Researcher: The target is a DUF1127 domain-containing protein from Cognatishimia. Both sequences are numbered straight along the chain.

Target: MAQAITNIETDFGFARRVQAFIATYREARLEQQKFNETFRELNGLSDRELADIGIRRGDIEDIARAHVAGK

Starting nanobody: QVQLQESGGGLVQAGGSLRLSCAASGTISGIFQAGWYRQAPGKEREFVATIFLGGITNYADSVKGRFTISRDNAKNTVYLQMNSLKPEDTAVYYCAVALLRDLNFARLFDYWGQGTQVTVSS

The two are predicted to dock like this:
Amino acid sequence: MAQAITNIETDFGFARRVQAFIATYREARLEQQKFNETFRELNGLSDRELADIGIRRGDIEDIARAHVAGK
Amino acid sequence: QVQLQESGGGLVQAGGSLRLSCAASGTISGIFQAGWYRQAPGKEREFVATIFLGGITNYADSVKGRFTISRDNAKNTVYLQMNSLKPEDTAVYYCAVALLRDLNFARLFDYWGQGTQVTVSS
């Protein structure tokens, strides 16, 4: 009984750590995908199109990061 | 549904200063980008200044060093401080915003104000 309870708690704690890792990994993958899409869309605009919306081409990476971070 | 209200325009002598405000109200998910544009009679609307979430700013060459854009995220308000005004700055000034939730770079600035007149006399 005590061995089985300890094993269950150990397995439950390991499963929780695995779930936390998977959630963190999934979030990072989604953020990377969102960044890549935003960067590609902005970087594909012409210099005139960027100027019309006030974006310098050299700022695109930082702008895409701000979009993904929501801050 | 977002509504933008500009204020602070008016008549000022060359060399003077004005501060424009643009208050955003309604269902606001967060302003990703705000900008100021201006249109003089008989001319196309032109870019003036923009500020992004994160604090990156950009200015048209004609206003660099004289105009400063800023934002107050708590009040959902964007400002344009205009110093050393010239007669060439005479125009209707429009604020525009892109919200973080509705962001679409192909249709950036889905929300525009009605404009406020700035007139700079010699």
């Amino acid at each position: 009984m005590a061995q089985a309870i300890t094993n269950i708690e150990t397995d439950f704690g390991f499963a929780r750590r695995v779930q936390a890792f998977i959630a963190t990994y999934r979030e990072a993958r989604l953020e990377q995908q969102k960044f890549n899409e935003t960067f590609r869309e902005l970087n594909g605009l012409s210099d005139r199109e960027l100027a019309d919306i006030g974006i310098r081409r050299g700022d695109i990476e930082d702008i895409a990061r701000a979009h993904v971070a929501g801050k | 549904q977002v509504q933008l209200q500009e204020s602070g325009g008016g008549l000022v002598q060359a060399g003077g200063s004005l501060r424009l405000s643009c208050a955003a109200s309604g269902t606001i998910s967060g302003i990703f980008q705000a900008g100021w544009y201006r249109q003089a009679p008989g001319k196309e609307r032109e870019f003036v200044a923009t500020i992004f979430l994160g604090g990156i700013t950009n200015y048209a060459d004609s206003v660099k060093g004289r105009f400063t854009i800023s934002r107050d995220n708590a009040k959902n308000t964007v400002y344009l401080q205009m110093n050393s005004l010239k007669p060439e700055d005479t125009a209707v000034y429009y604020c525009a915003v892109a919200l973080l939730r509705d962001l679409n770079f192909a249709r950036l600035f889905d929300y525009w104000g009605q404009g406020t007149q700035v007139t700079v006399s010699s």

All structures and binding effects discussed here are computed predictions; none has been measured.

Researcher: The first variant puts aspartate in place of Asn58 in CDR2 and lysine in place of Phe105 in CDR3. How does it fare against the starting design?

Modeller: Its predicted affinity is much lower, so the start remains the best design so far. There, Asn58 uses its side chain to hydrogen-bond the target's Arg56 and the backbone of the target's Gly54, while Phe105 packs against the target's Thr38, Glu41 and Leu42. The variant has no reliable modelled placement, so its own contacts can't be read. Swapping a broad aromatic ring for a charged chain beside Leu42 may be part of the cost, but the two changes can't be separated.

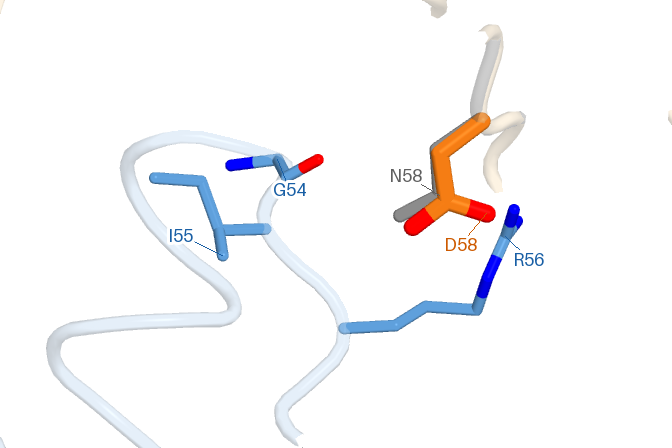
Aspartate in place of Asn58, laid onto the earlier design's pose near the target's Gly54, Ile55 and Arg56; the old side chain is gray, the new one orange and the target blue. Throughout, dashed lines are the polar contacts of just the one model drawn; the text follows the consensus of the predictions, so the two can differ.

Researcher: Next, valine in place of Phe32 in CDR1, with leucine in place of Ile56 in CDR2?

Modeller: Much lower predicted affinity again, and neither change is kept. In the best design so far, Phe32 rests on the target's Ile63, Ala66 and His67, and Ile56 sits against the target's Asp59 and Asp62. The model loses its confidence in how the variant docks. Valine is much smaller than phenylalanine, which probably leaves part of that surface uncovered. What the leucine does on its own is unknown.

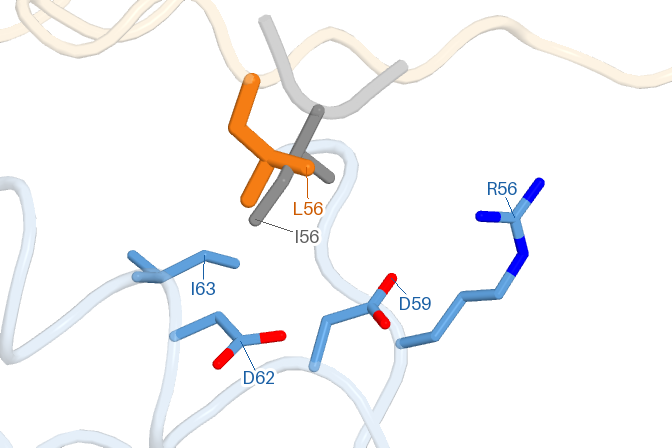
Leucine in place of Ile56, with the target's Arg56, Asp59, Asp62 and Ile63.

Researcher: Then a triple change: tyrosine in place of Gln33 in CDR1, isoleucine in place of Leu53 in CDR2 and valine in place of Leu103 in CDR3?

Modeller: This variant is also predicted to bind much more weakly, and the best design so far stands. Before the change, the Gln33 side chain hydrogen-bonds the backbone of the target's Ile53, Leu53 packs on the target's Gly70 and Lys71, and Leu103 packs on the target's His67. Afterwards no trustworthy pose emerges. Tyrosine is far bulkier than glutamine and may not fit, though any of the three could be responsible.

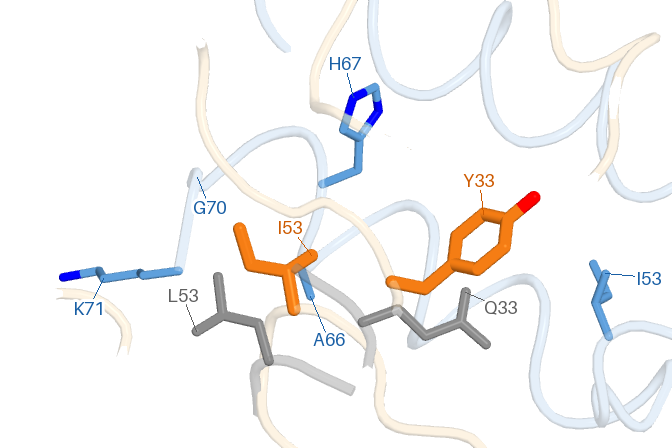
Isoleucine in place of Leu53 and tyrosine in place of Gln33, near the target's Ile53, Ala66, His67, Gly70 and Lys71.

Researcher: What about tyrosine in place of Phe52 in CDR2 and isoleucine in place of Leu108 in CDR3?

Modeller: Predicted affinity is much lower, and the changes are dropped. Phe52 normally packs on the target's Ile55 and Ile63, and Leu108 on the target's Ile53. With both altered, the docking is no longer predicted with confidence. Tyrosine brings a polar hydroxyl to a greasy patch, which may hurt, but the isoleucine could matter too.

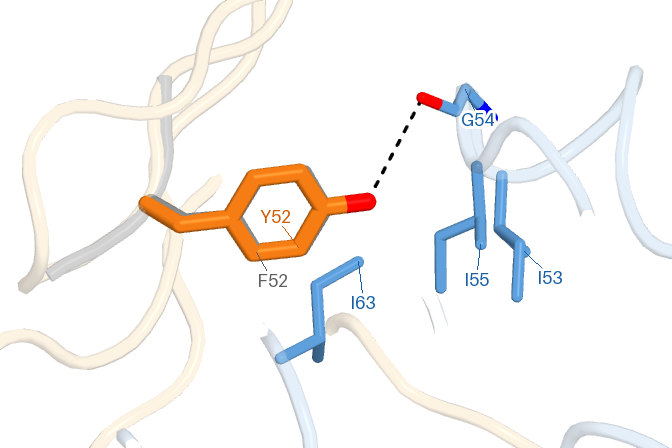
Tyrosine in place of Phe52, near the target's Ile53, Gly54, Ile55 and Ile63.

Researcher: Now alanine in place of Gln33, together with isoleucine in place of Thr57 in CDR2?

Modeller: Predicted affinity is about the same, so the best design so far is unchanged. Ala33 can't make the side-chain hydrogen bond to the target's Ile53 backbone, and position 57 loses its own backbone hydrogen bond to the target's Arg56. Leu53 also leaves Gly70 and Lys71. In return, the Thr50 side chain hydrogen-bonds the backbone of the target's Gly54, Phe52 packs on that glycine, and Ile56 reaches the target's Ile63. The gains and losses may roughly cancel.

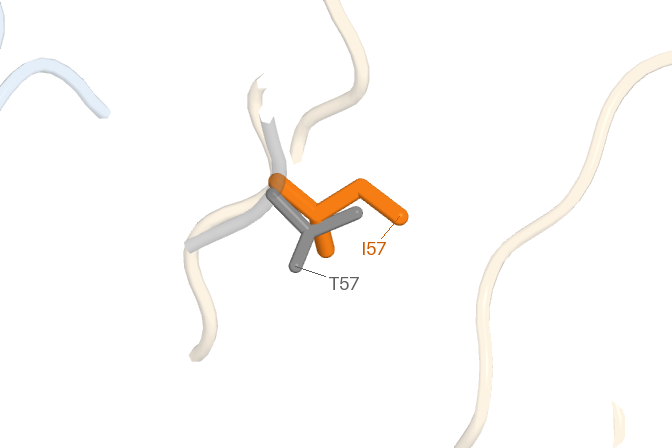
Isoleucine in place of Thr57, with no target residue close enough to be drawn.

Researcher: And isoleucine in place of Thr57 with valine in place of Leu103?

Modeller: Here predicted affinity is higher, and both changes carry forward into a new best design. The listed contacts at these positions don't explain it: residue 57 keeps its backbone hydrogen bond to the target's Arg56, and Val103 still packs on His67 as leucine did. Valine at 103 was also in the failed triple variant, so that failure more likely involves its partners.

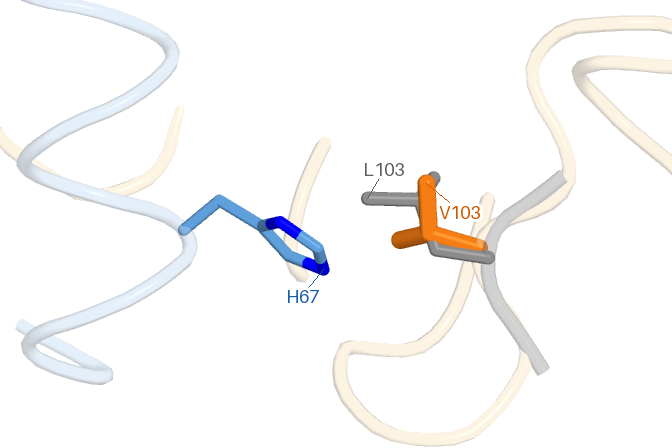
Valine in place of Leu103, beside the target's His67.

Researcher: On that new background, how do aspartate in place of Arg101 and proline in place of Ala106, both in CDR3, do?

Modeller: There is essentially no difference in predicted affinity, and the best design so far stays as it is. Neither position has a steady contact with the target before or after. Leu108 loses its packing on the target's Ile53, yet the prediction barely responds, and the contacts don't say why.

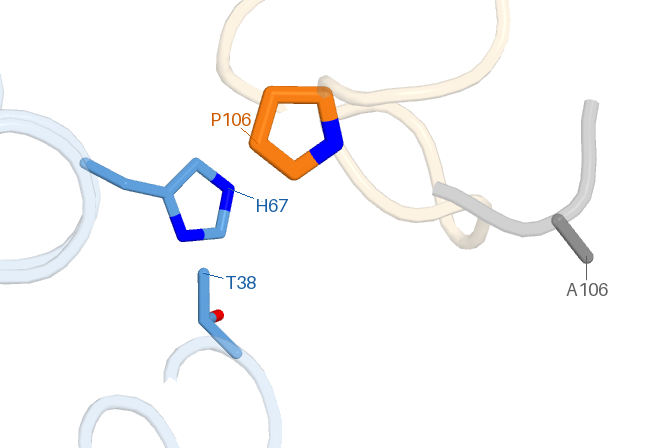
Proline in place of Ala106, with the old binder laid onto the new pose near the target's Thr38 and His67.

Researcher: Suppose the proline in place of Ala106 is paired instead with histidine in place of Arg107?

Modeller: That pairing gives a lower predicted affinity and isn't kept. Pro106 now packs on the target's Leu45, where Ala106 had no steady contact, and His107 touches nothing, like the arginine before it. Elsewhere, Leu100 picks up the target's Lys71, but Leu53 lets go of Gly70 and Lys71. Losing that packing may contribute to the drop.

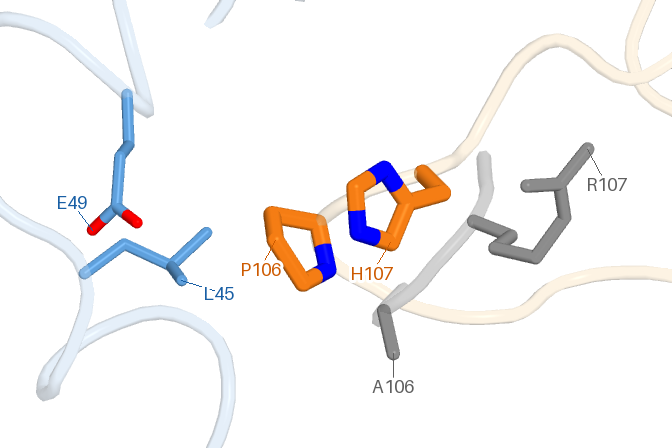
Proline in place of Ala106 and histidine in place of Arg107, near the target's Leu45 and Glu49.

Researcher: Valine in place of Asn58, plus histidine in place of Phe105?

Modeller: Predicted affinity falls sharply, and both changes are discarded. Asn58 had been hydrogen-bonding the target's Arg56 and the backbone of Gly54, and Phe105 had been packing on Thr38, Glu41 and Leu42. The variant's pose is too uncertain to interpret. A valine side chain can't form hydrogen bonds, a likely handicap, though the histidine may weigh just as much.

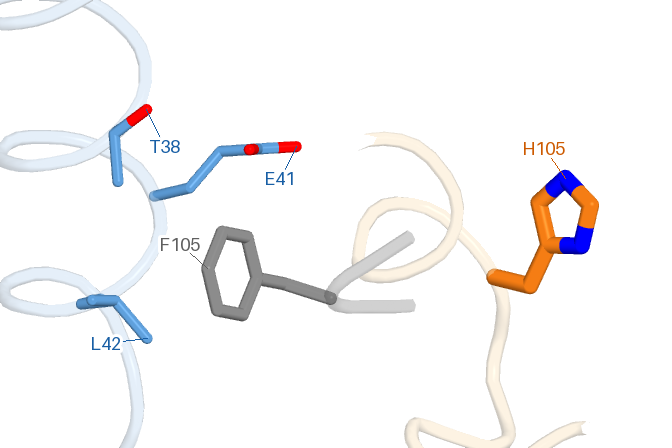
Histidine in place of Phe105, laid onto the earlier design's pose near the target's Thr38, Glu41 and Leu42.

Researcher: Another triple: isoleucine in place of Gly30 in CDR1, alanine in place of Gln33 and aspartate in place of Arg101?

Modeller: This one has a higher predicted affinity than the best design so far and replaces it, with all three changes carried forward. Ile30 only grazes the target's Gly70, Asp101 makes no steady contact, and Ala33 gives up the hydrogen bond to the Ile53 backbone. Meanwhile, Thr50 gains a side-chain hydrogen bond to the backbone of the target's Gly54, Phe52 packs on that glycine, and Phe105 reaches His67. Those gains may outweigh the one loss; which change matters most is unresolved.

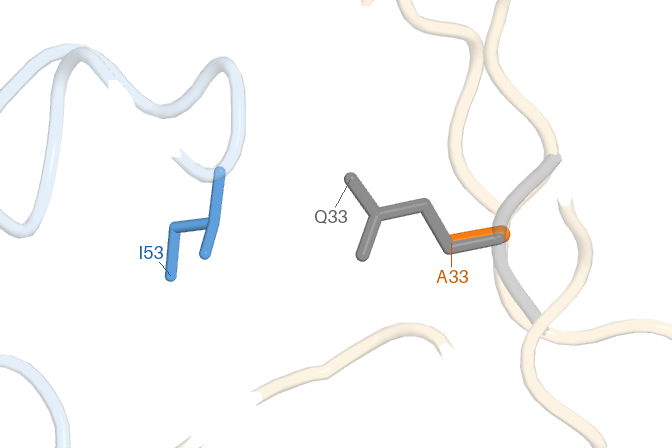
Alanine in place of Gln33, near the target's Ile53.

Researcher: From there, isoleucine in place of the binder's Gly54 in CDR2, and serine in place of Phe105?

Modeller: A much lower predicted affinity, so neither is adopted. The binder's Gly54 has only light contact with the target's Ala66 and Lys71, while Phe105 packs on Thr38, Leu42 and His67. The model can't settle on a placement for the variant. Serine is small and polar, so it probably can't replace the ring's packing, but the added bulk at 54 is also suspect.

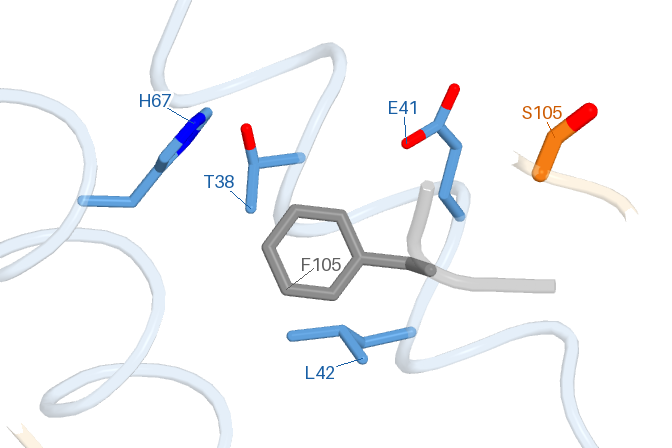
Serine in place of Phe105, laid onto the earlier design's pose near the target's Thr38, Glu41, Leu42 and His67.

Researcher: The same isoleucine in place of the binder's Gly54, now with glutamine in place of Phe52?

Modeller: Again predicted affinity is much lower, and the best design so far holds. Phe52 had been covering the target's Gly54, Ile55 and Ile63, and the variant yields no dependable pose. Glutamine is polar and poorly suited to packing on two isoleucines, a plausible factor alongside the bulkier residue 54.

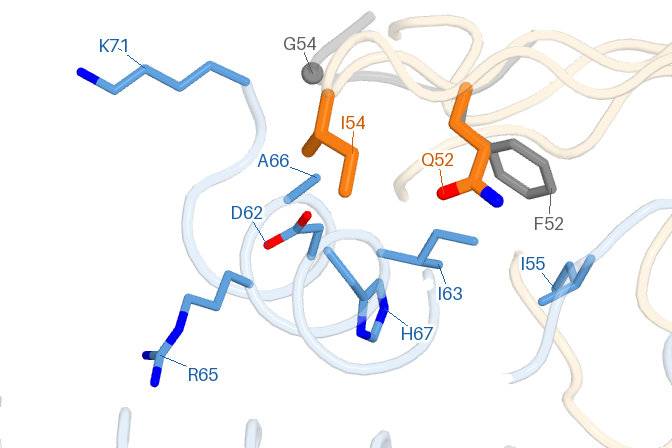
Glutamine in place of Phe52 and isoleucine in place of the binder's Gly54, laid onto the earlier design's pose near the target's Ile55, Ile63, Ala66 and Lys71.

Researcher: How about valine in place of Ala33 and glutamate in place of Asp102 in CDR3?

Modeller: Predicted affinity is lower, and Ala33 and Asp102 stay. Neither position has a steady target contact in either version. The visible difference is that Phe52 no longer packs on the target's Gly54. The larger valine may disturb its surroundings, but that is a guess, and the glutamate isn't cleared.

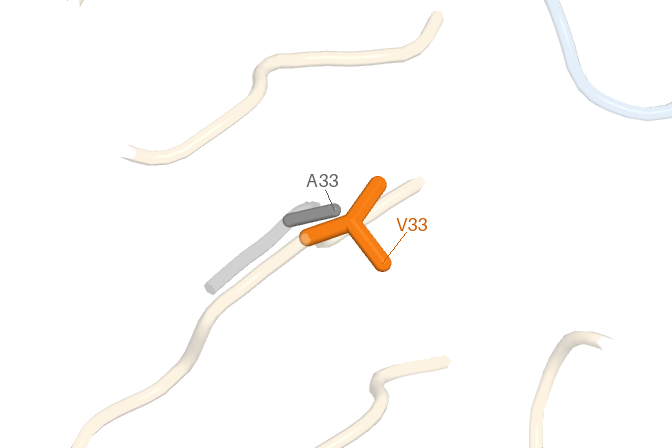
Valine in place of Ala33, with no target residue close enough to be drawn.

Researcher: Arginine in place of Leu53, with valine in place of Phe105?

Modeller: The result is a much lower predicted affinity, and the pair is rejected. This time the contacts can be read. The Arg53 side chain hydrogen-bonds the backbone of the target's Ala66 but loses leucine's packing on Gly70 and Lys71. Val105 still touches Thr38, Leu42 and His67. Placing a positive charge near the target's Lys71 is probably unfavorable, though the smaller residue 105 may also cost something.

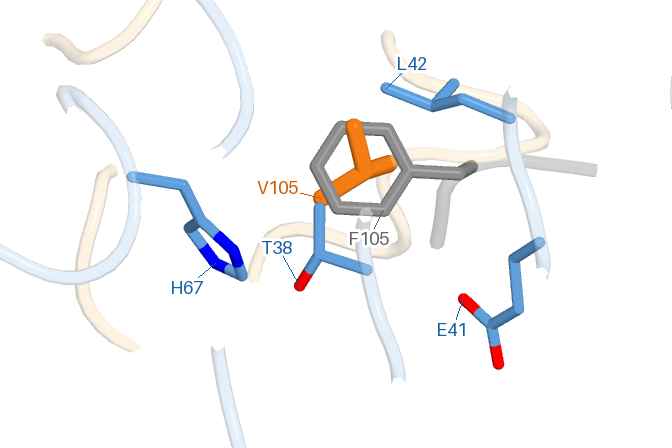
Valine in place of Phe105, near the target's Thr38, Glu41, Leu42 and His67.

Researcher: Glycine in place of Phe32, tryptophan in place of Phe52 and phenylalanine in place of Leu53, all at once?

Modeller: Much lower predicted affinity, and none of the three is kept. Together these residues cover the target's Ile63, Ala66 and His67, its Gly54 and Ile55, and its Gly70 and Lys71. After the changes, the docking can't be modelled with confidence. Glycine has no side chain to pack with, so losing Phe32 is a likely contributor, but the trio can't be untangled.

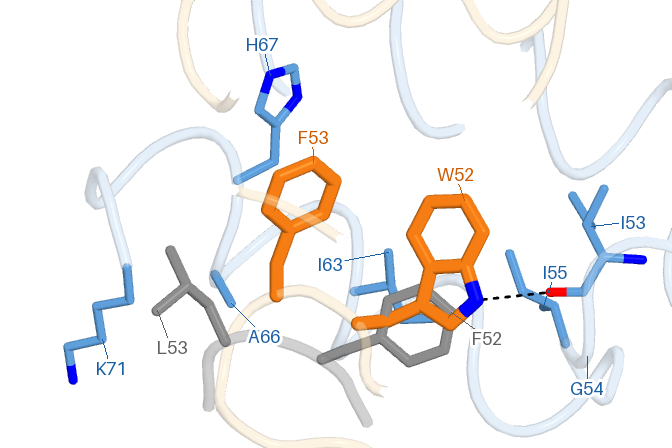
Tryptophan in place of Phe52 and phenylalanine in place of Leu53, near the target's Ile55, Ile63, Ala66, His67 and Lys71.

Researcher: Serine in place of Ile57, combined with proline in place of Ala106?

Modeller: Predicted affinity is higher, and both changes enter the new best design. Ser57 makes a backbone hydrogen bond to the target's Arg56, where Ile57 had only a slight contact. Pro106 packs on Leu45, and Phe105 adds the target's Ile53. Against that, Phe32 loses Ala66, Phe52 loses Gly54, and Asn58 loses its hydrogen bond to the Gly54 backbone. The new contacts may be worth more than the lost ones, but proline had no such benefit in its earlier pairings.

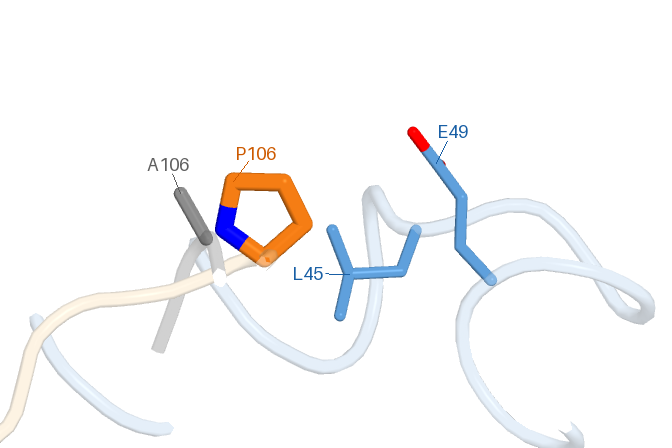
Proline in place of Ala106, near the target's Leu45 and Glu49.

Researcher: And valine in place of Ile30, with tryptophan in place of Leu53?

Modeller: That lowers predicted affinity, so Ile30 and Leu53 remain. Val30 brushes the target's Gly70 just as isoleucine did. Trp53 packs on Ala66 and Gly70 but gives up Lys71. Phe32 regains Ala66, and Asn58 regains its hydrogen bond to the Gly54 backbone, so the contacts don't account for the drop.

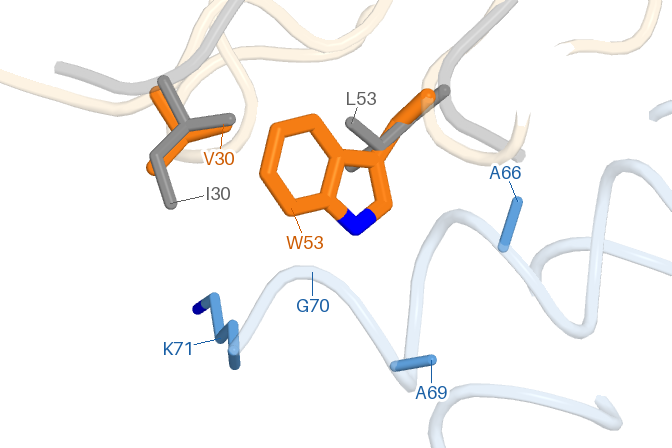
Tryptophan in place of Leu53 and valine in place of Ile30, near the target's Ala66, Ala69, Gly70 and Lys71.

Researcher: Which design is the best overall, and how does it differ from the start?

Modeller: It is the variant that brought in Ser57 and Pro106. It also carries Ile30, Ala33, Asp101 and Val103, and its predicted affinity is much higher than the starting design's.

Final design: QVQLQESGGGLVQAGGSLRLSCAASGTISIIFAAGWYRQAPGKEREFVATIFLGGISNYADSVKGRFTISRDNAKNTVYLQMNSLKPEDTAVYYCAVALLDDVNFPRLFDYWGQGTQVTVSS

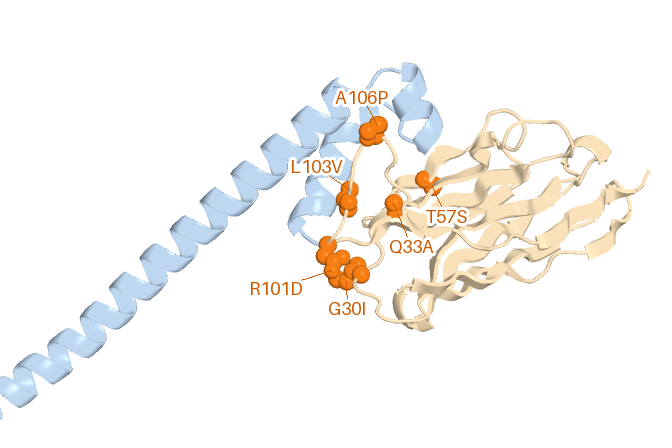
The whole final complex, with the target pale blue, the binder pale orange and the side chains that differ from the start shown as orange spheres.

Researcher: What, then, does this target want from a binder?

Modeller: The predictions favor a greasy, well-fitted surface. Phe32, Phe52 and Phe105 cover a patch that includes the target's Leu42, Ile53, Ile55, Ile63 and His67. Every replacement tried at these three positions comes with a much lower predicted affinity, whether smaller, more polar or, at 52, larger. Each was tested alongside other changes, so the pattern is strong but not proof for any single residue.

Leu53 also looks best left alone: isoleucine, phenylalanine, arginine and tryptophan all appear in weaker variants, and a positive charge near Lys71 seems especially doubtful. Ile56 and Leu108 each appear in one failed pair, which is thinner evidence for keeping them.

Polar contacts matter at the edge. Asn58 can hydrogen-bond Arg56 through its side chain, and both variants that replace it fare badly, though Phe105 changes in each. Position 57 can reach Arg56 through its backbone, which may be why threonine, isoleucine and serine are all workable there.

Some positions want small residues. Alanine is acceptable at 33, while variants with valine or tyrosine there do worse. The binder's Gly54 is best kept, since both variants with isoleucine there fail. Val103 is tolerated, and Ile30 and Asp101 belong to a favorable set without being singled out. Pro106 can pack on Leu45, but its value appears to depend on what accompanies it.

So the predictions favor keeping the aromatic core, Leu53 and Asn58, and making changes around them, while avoiding polar swaps in the core and extra bulk at 33 and 54.